Engineer: The target is the DprA winged helix domain-containing protein from Actinomycetes: MTTVFDSALAELNERHRDEVLAAFAALEHGREPVAEAQLLALRDATVRRDLQRLLYRLGRTLVRVGSTHWTSGFRDDVTEQLAAEGATAQSRTDRAVLVLVLVHSVAIPRSQGLVSGDSWTSAHPTSVDELTRYTQLPRGEIRPALQRLRAAGLVQIAPPRGRSAVVDGPAYLPGPALHRLTKAARERLEHELILAAAPDSPLAAAIRARRPPERPPERNGDT

The starting binder is: MRRRREREREIEEEAREYFKIFGVSEEDSEKALKALRKAEREEGEISPREVNPAKLLRLYLLRVLQFSPFERFLAQLSPSSGLEEKLRKLSKR

Backbone model:
């Protein structure tokens, strides 16, 4: 029996197959973005093209992280189909906690001009105390939600910063799995978070001015 | 017309569950739902100043949590079934 994976491999340059498979395994099974120096199929543009072709046949794509790192993620056209097919693994509690981490660590600092560029690397961790301020969830529900999100790679524990980290206990940042969003998907999510968290900010006004209406008007259909 | 009402009920039921998590009172939840229904009927936007400011963040977080773009992003990161496991099985061959 010939799988889609076997068929896609057969279309590749045989010289490149071992390097492509090594990179495919590292990207699809790893939790962290992979430094391109570690793998030929990430360093070399010709071999990387073969890796991208393999990923595309499987509904995936390469995603660059920073200047020297890569991960993989679903193609944007595939994600609409995945969303239509069913619910994600995360419960309502997990989703609420994740959104608050993203709001506090990304959207609010971005709207205040404290974070530049399109990186979700944040210096603004979210504490459990802050999460209890925004929810009616007891700590006994918040902490397990953070543990499940951490296991999924959606949040990570912030590194200690000076003496206050010991007193305040662990705080959380966006996790490495969020790098698997394409640039376009990451921008869309960030824009929605900013509109939610800081609707009166100049950044929110700029976002509204540039985006099409949420429900497309049919006024442009003069044909 | 009945499909629109059924979707609206489903959206509002889910919204009430998130309002409970965010600690929004039943009174404020009904005000927020009334504002959402008004905005949908009149093709207007929800004014940030129509809802108690202390609750406004929670209302906008609800819109993020219930909008199709957020569900698409979660599916992109943690698909519900099948595809990621298939990719994992294929890569181990």
């Amino acid at each position: 029996m010939t799988t889609v994976f076997d068929s896609a491999l057969a279309e590749l340059n045989e010289r490149h197959r071992d390097e492509v498979l090594a990179a495919f395994a590292a990207l699809e099974h790893g939790r962290e973005p992979v430094a391109e120096a570690q793998l030929l199929a990430l360093r070399d543009a010709t071999v990387r093209r073969d890796l991208q072709r393999l990923l595309y046949r499987l509904g995936r794509t390469l995603v660059r992280v920073g200047s020297t790192h890569w991960t993989s993620g679903f193609r944007d056209d595939v994600t609409e189909q995945l969303a239509a097919e069913g619910a994600t693994a995360q419960s309502r509690t997990d989703r609420a906690v994740l959104v608050l981490v993203l709001v506090h660590s990304v959207a609010i600092p971005r709207s205040q001009g404290l974070v530049s560029g399109d990186s979700w690397t944040s210096a603004h961790p979210t504490s459990v105390d802050e999460l209890t301020r925004y929810t009616q969830l007891p700590r006994g529900e918040i902490r397990p939600a953070l543990q499940r999100l951490r296991a999924a790679g959606l949040v990570q524990i912030a590194p200690p910063r000076g003496r206050s980290a010991v007193v305040d206990g662990p705080a959380y940042l966006p996790g490495p799995a969020l790098h698997r969003l394409t640039k376009a998907a990451r921008e869309r999510l960030e824009h929605e978070l900013i509109l939610a968290a800081a609707p009166d900010s100049p950044l929110a006004a700029a976002i509204r001015a540039r985006r099409p209406p949420e429900r497309p008007p049919e006024r442009n259909g003069d044909t | 017309m009945r499909r629109r009402r059924e979707r609206e009920r489903e959206i509002e039921e889910e919204a009430r569950e998130y309002f409970k998590i965010f600690g929004v009172s039943e009174e404020d939840s009904e005000k927020a739902l009334k504002a959402l229904r008004k905005a949908e009927r009149e093709e207007g936007e929800i004014s940030p100043r129509e809802v108690n400011p202390a609750k406004l963040l929670r209302l906008y977080l609800l819109r993020v949590l219930q909008f199709s773009p957020f569900e698409r992003f979660l599916a992109q990161l943690s698909p519900s079934s099948g595809l990621e496991e298939k990719l994992r099985k294929l890569s181990k061959r």

Analyst: All structures and binding effects here are computed predictions, not laboratory measurements.

Engineer: What does I21A+S80R do? Binder I21, in helix 1, touches target R92 and L137 and shares a backbone hydrogen bond with Q136. Loop residue S80 meets target A87.

Analyst: It is predicted to be damaging. No reliable binding position emerges. Alanine may leave a gap, or arginine may crowd the loop.

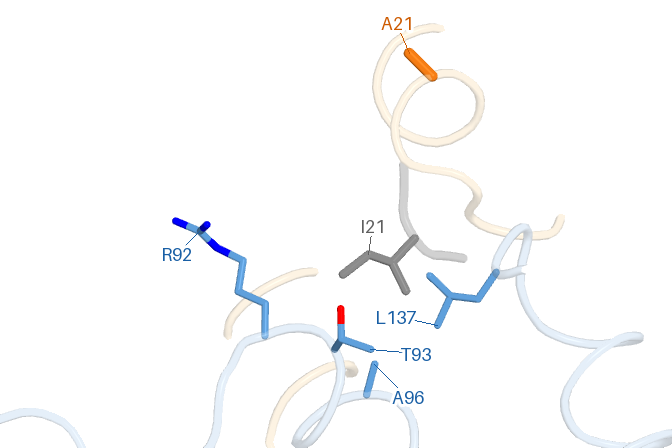
I21A overlaid on the parent pose, with the old side chain gray, the new orange, and target R92 and L137 blue. Throughout, dashed lines are the polar contacts of just the one model drawn; some don't hold up in repeat predictions, and the text doesn't count them.

Engineer: And L65W+K92Q? L65 in helix 3 rests against target R95 and V99, while binder K92 in helix 5 has no lasting contact.

Analyst: The predicted effect is damaging, and the binder's placement becomes uncertain. Tryptophan may be too large for leucine's space.

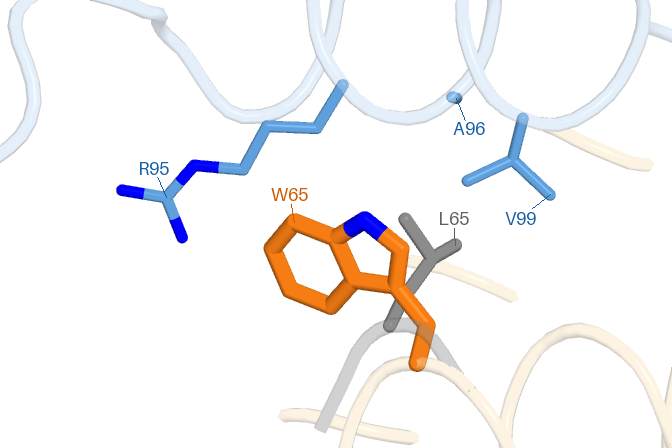
L65W beside target R95, A96 and V99.

Engineer: What about A75W+L83N? A75 in helix 4 touches target L82, and L83 in helix 5 touches target F74 and L82.

Analyst: It is predicted to be tolerated, and the parent sequence stays. W75 adds target T79 and the A87 to A89 stretch, hydrogen bonding to A87's backbone, while N83 only grazes F74. Gains and losses may cancel.

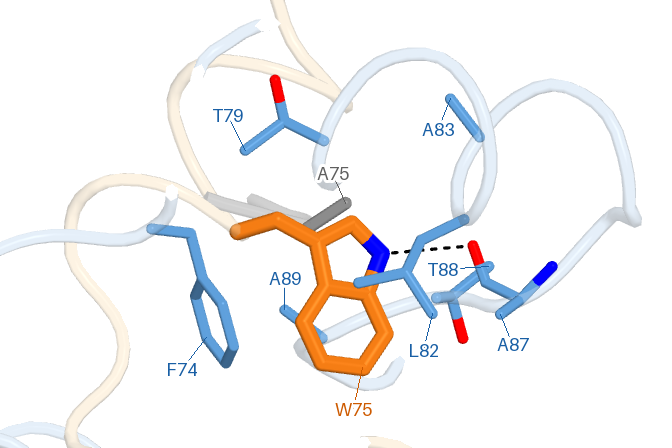
A75W among target T79, L82, A87 and T88.

Engineer: Y60E+F67P changes helix 3, where Y60 lies against target A196 and P199 and F67 has no regular partner. What happens?

Analyst: The pair is predicted to be damaging, with no dependable pose. Glutamate probably suits that nonpolar patch poorly, and proline may distort the helix.

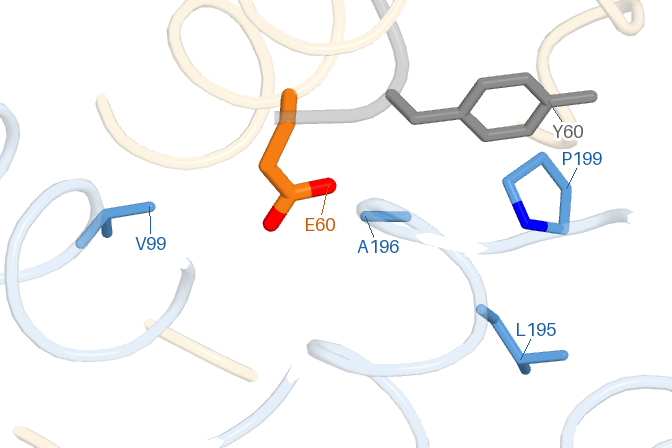
Y60E near target A196 and P199.

Engineer: And L57F+Q66V, in the same helix? L57 touches target A197, and Q66 makes no consistent contact.

Analyst: This variant is predicted to be advantageous and becomes the parent sequence. F57 keeps target A197 and adds L100, V103 and Y134, while V66 stays unengaged. The ring plausibly fills a hydrophobic hollow, though neither mutation is isolated.

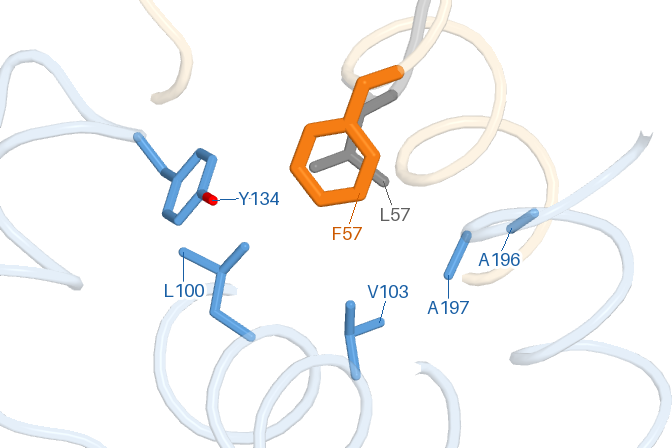
L57F among target L100, V103, Y134 and A197.

Engineer: How does F22H+E42K fare? F22 in helix 1 contacts target A96, L100 and T135. E42 in helix 2 brushes target R219.

Analyst: It is predicted to be severely damaging, and the binder cannot be placed reliably. Histidine may be too polar for that largely hydrophobic surface, although the charge reversal could contribute.

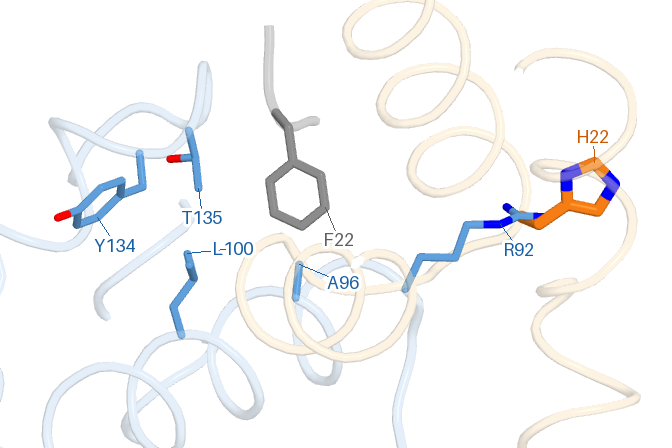
F22H overlaid on the parent pose, near target A96, L100 and T135.

Engineer: What of V64D+L77A? V64 in helix 3 meets target E192 and L193. L77 in helix 4 nestles among target L154, L178, R180 and L181.

Analyst: That is predicted to be damaging, leaving the pose unresolved. Aspartate could repel target E192, and alanine probably underfills the leucine cluster.

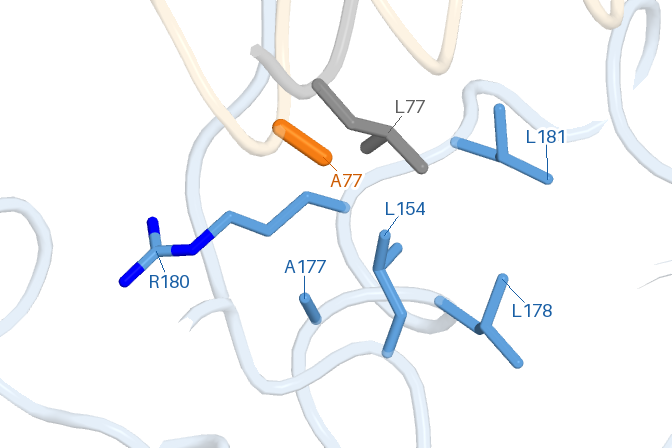
L77A among target L154, L178, R180 and L181.

Engineer: And E45M+R72K? Loop residue E45 skims target R208. R72 in helix 4 forms a salt bridge with target E80 and touches A83.

Analyst: The combination is predicted to be advantageous, so both mutations carry forward. M45 lies against target P199 and R208, and K72 retains the salt bridge. Methionine's flexible, nonpolar chain may add useful packing.

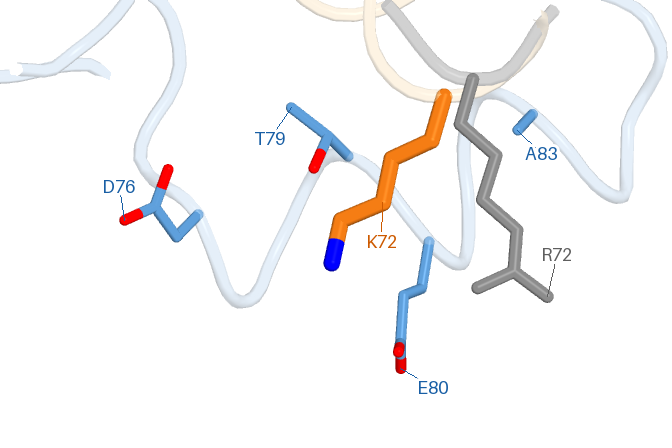
R72K beside target E80 and A83.

Engineer: What follows from Y18K+F73V? Y18 in helix 1 touches target R92 and A96, and F73 in helix 4 covers target A185, R188 and L189.

Analyst: A strongly damaging effect is predicted, without a trustworthy pose. Lysine may repel target R92, while valine offers less packing surface than phenylalanine.

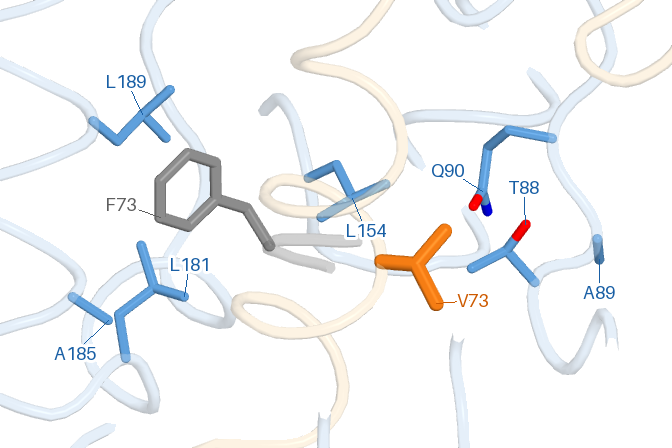
F73V overlaid on the parent pose, near target L181, A185 and L189.

Engineer: And M45E+K72E, where M45 contacts target P199 and R208, and K72 pairs with target E80?

Analyst: It is predicted to be tolerated, leaving the parent sequence unchanged. E45 hardly reaches target R208, and E72 sits against E80 despite their like charges. That suggests the salt bridge is dispensable, and casts doubt on methionine's contribution.

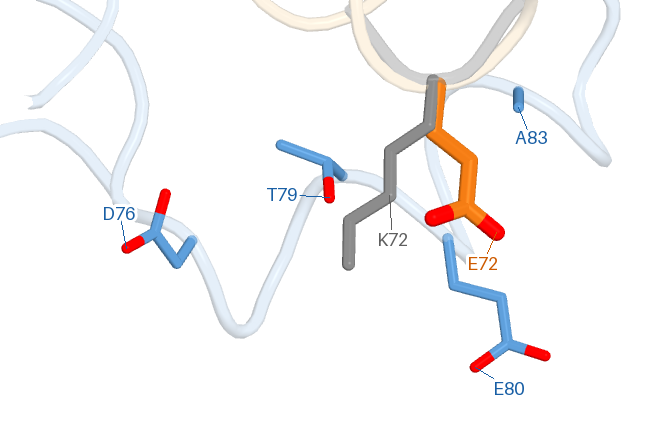
K72E near target D76 and E80.

Engineer: What about F57D+F70L? F57 touches target L100, V103, Y134 and A197, while F70 in helix 4 meets target R95, V99 and L189.

Analyst: This is predicted to be highly damaging. No convincing pose remains. Burying aspartate among hydrophobic residues is probably costly, and leucine may not replace the second ring's packing.

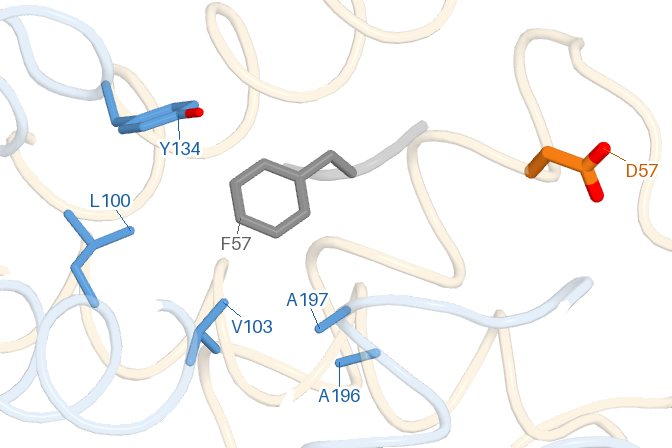
F57D overlaid on the parent pose, among target L100, V103 and Y134.

Engineer: And I21T+F57V? F57 has those same partners, and I21 touches target R92, T135 and L137 and bonds to Q136's backbone.

Analyst: The variant is predicted to be severely damaging. The binder shifts, T21 only grazes target R92, T93 and L137 and loses the backbone bond, and V57 keeps just Y134. Both side chains may be too small to hold the original fit.

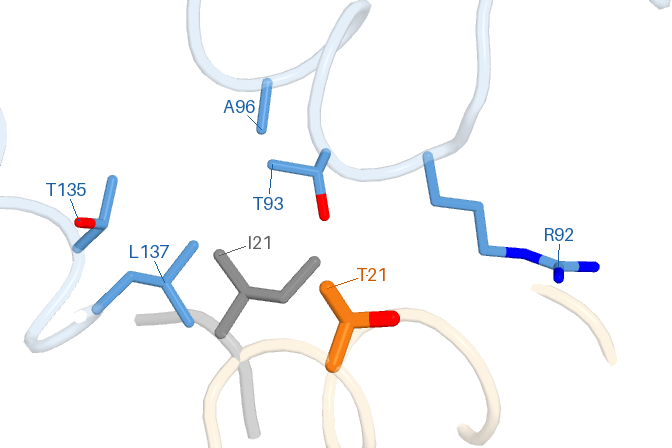
I21T near target R92, T93 and L137.

Engineer: What does S29A+K55N do? Neither S29 in helix 2 nor K55 in helix 3 contacts the target consistently.

Analyst: It is predicted to be strongly advantageous, giving a new parent sequence. Neither new residue engages the target. Elsewhere, binder V64 gains target V99, while Y18, I21 and F57 lose target A96, T135 and A197 respectively. These contacts do not explain the gain, though alanine might stabilize its helix.

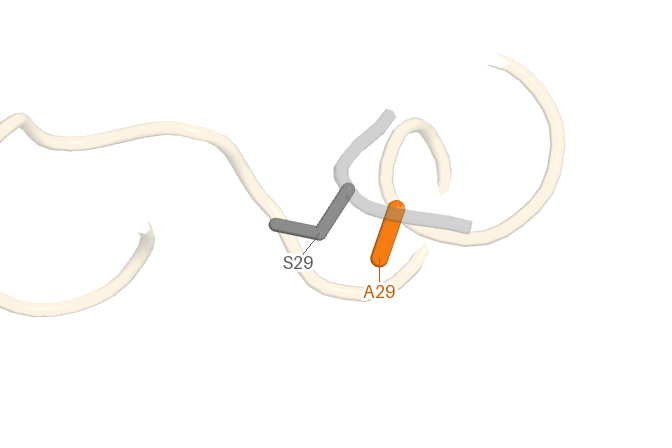
S29A, with no target residue close enough to draw.

Engineer: And I21Y+P69S? I21 still meets target R92, L137 and Q136, and loop residue P69 rests on target R188.

Analyst: Together they are predicted to be damaging. Y21 keeps those partners and adds hydrogen bonds to target T93 and T135, but S69 only brushes E192. Binder R58 and E71 lose hydrogen bonds to target R133 and T88. Tyrosine's bulk or a looser loop may disturb the wider fit.

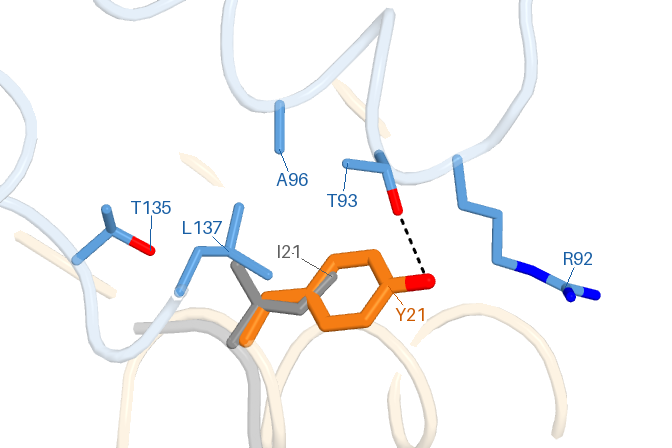
I21Y among target R92, T93, T135 and L137.

Engineer: How about V64Y+S78F? V64 touches target V99, E192 and L193, and loop residue S78 skims target F74 and A87.

Analyst: The predicted effect is very damaging. Y64 adds target A196, and F78 reaches target Q90, A152 and L154. However, binder R58 loses target R133 and Y134, and S68 loses target E192. Accommodating the rings may strain the interface.

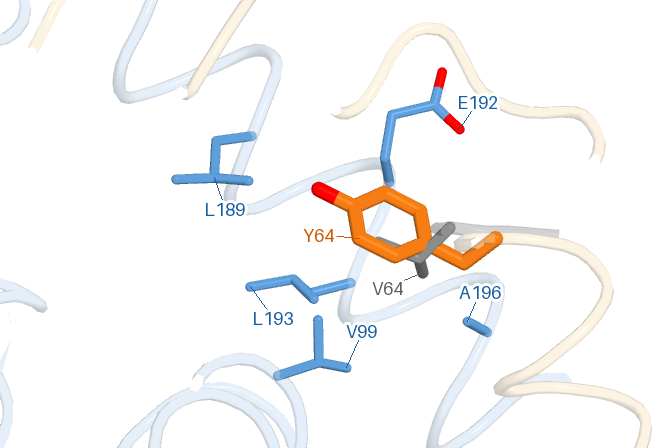
V64Y among target V99, E192, L193 and A196.

Engineer: And I21T+F57K? I21 contacts target R92, L137 and Q136, while F57 now touches target V103 and Y134.

Analyst: It is predicted to be damaging. T21 again makes only glancing contacts, K57 retains just target Y134, and binder R58 loses target R133 and Y134. Lysine's long chain may be only a partial substitute for the ring.

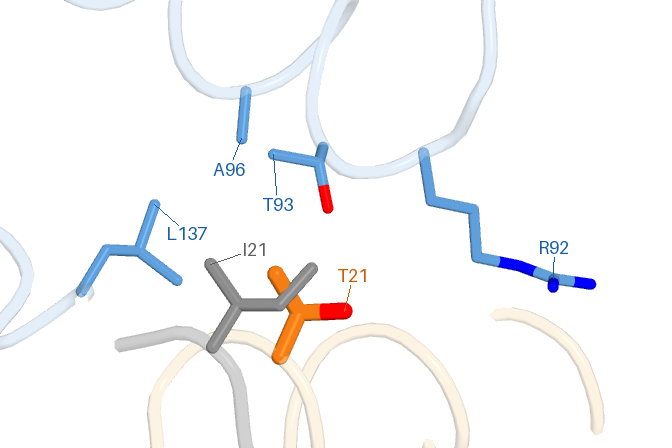
I21T beside target R92, A96 and L137.

Engineer: What about E17Q+L74Y? E17 in helix 1 touches target R92, and L74 in helix 4 touches target T88 and R95.

Analyst: This pair is predicted to be damaging. Q17 keeps its contact and Y74 adds target Q90 and L98, but binder Q76, L77 and L87 lose target D76, R180 and L58 respectively. The ring may nudge helix 4 out of place.

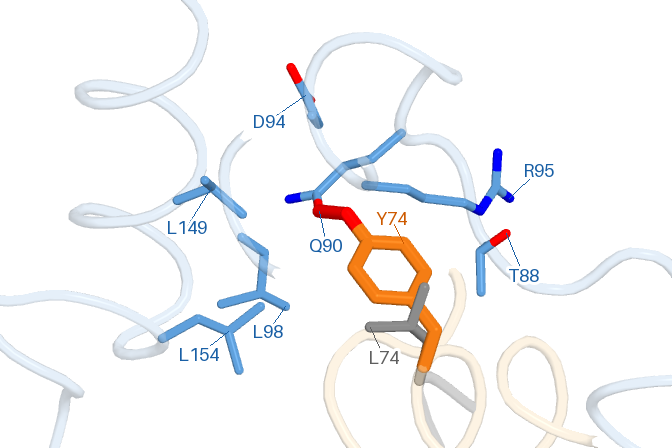
L74Y among target T88, Q90, R95 and L98.

Engineer: And A39I+M45E? A39 in helix 2 has no stable target partner, and M45 touches target P199 and R208.

Analyst: A damaging effect is predicted. E45 forms a salt bridge with target R208 but loses P199, and I39 stays unengaged. Since M45E is tolerated in an earlier combination, isoleucine may be disturbing the binder's own packing, though the backgrounds differ.

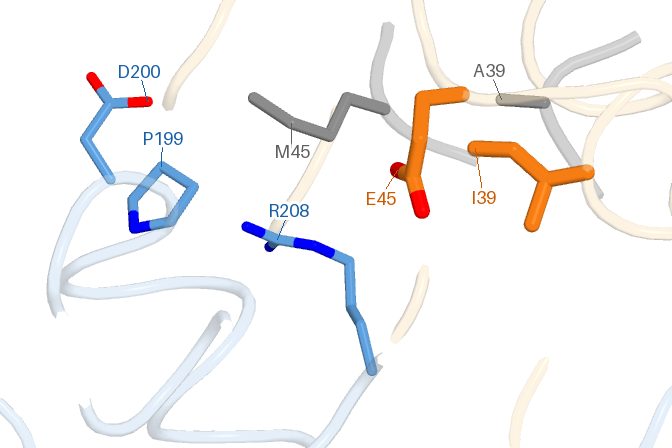
M45E+A39I, with target P199, D200 and R208.

Engineer: Which design is best overall?

Analyst: The one carrying S29A+E45M+K55N+L57F+Q66V+R72K, predicted to be far better than the start, with a confidently modelled interface: MRRRREREREIEEEAREYFKIFGVSEEDAEKALKALRKAEREEGMISPREVNPANLFRLYLLRVLVFSPFEKFLAQLSPSSGLEEKLRKLSKR

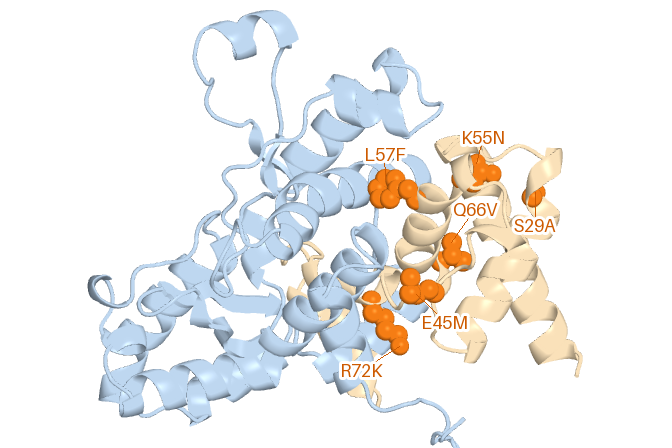
The final complex, with the target pale blue, the binder pale orange, and side chains differing from the start as orange spheres.

Engineer: What does this target want from a binder?

Analyst: The predictions favor closely fitting hydrophobic side chains, though paired mutations leave individual roles uncertain. In helix 1, that means I21 against target R92 and L137, with its backbone bond to Q136, alongside aromatic Y18 and F22. In helix 3, they favor aromatic F57 against target V103 and Y134, Y60 against target A196 and P199, and the smaller V64 and L65 around target V99. In helix 4, F70 and F73 cover target L189, L74 meets target R95, and L77 fills the target's leucine cluster.

The charge at binder position 72 appears less important, while changes outside the contacts, such as S29A+K55N, can matter greatly. The predictions argue against shrinking the hydrophobic anchors, making them polar or charged, or forcing large rings into binder positions 21, 64, 65 and 74, even where they add contacts.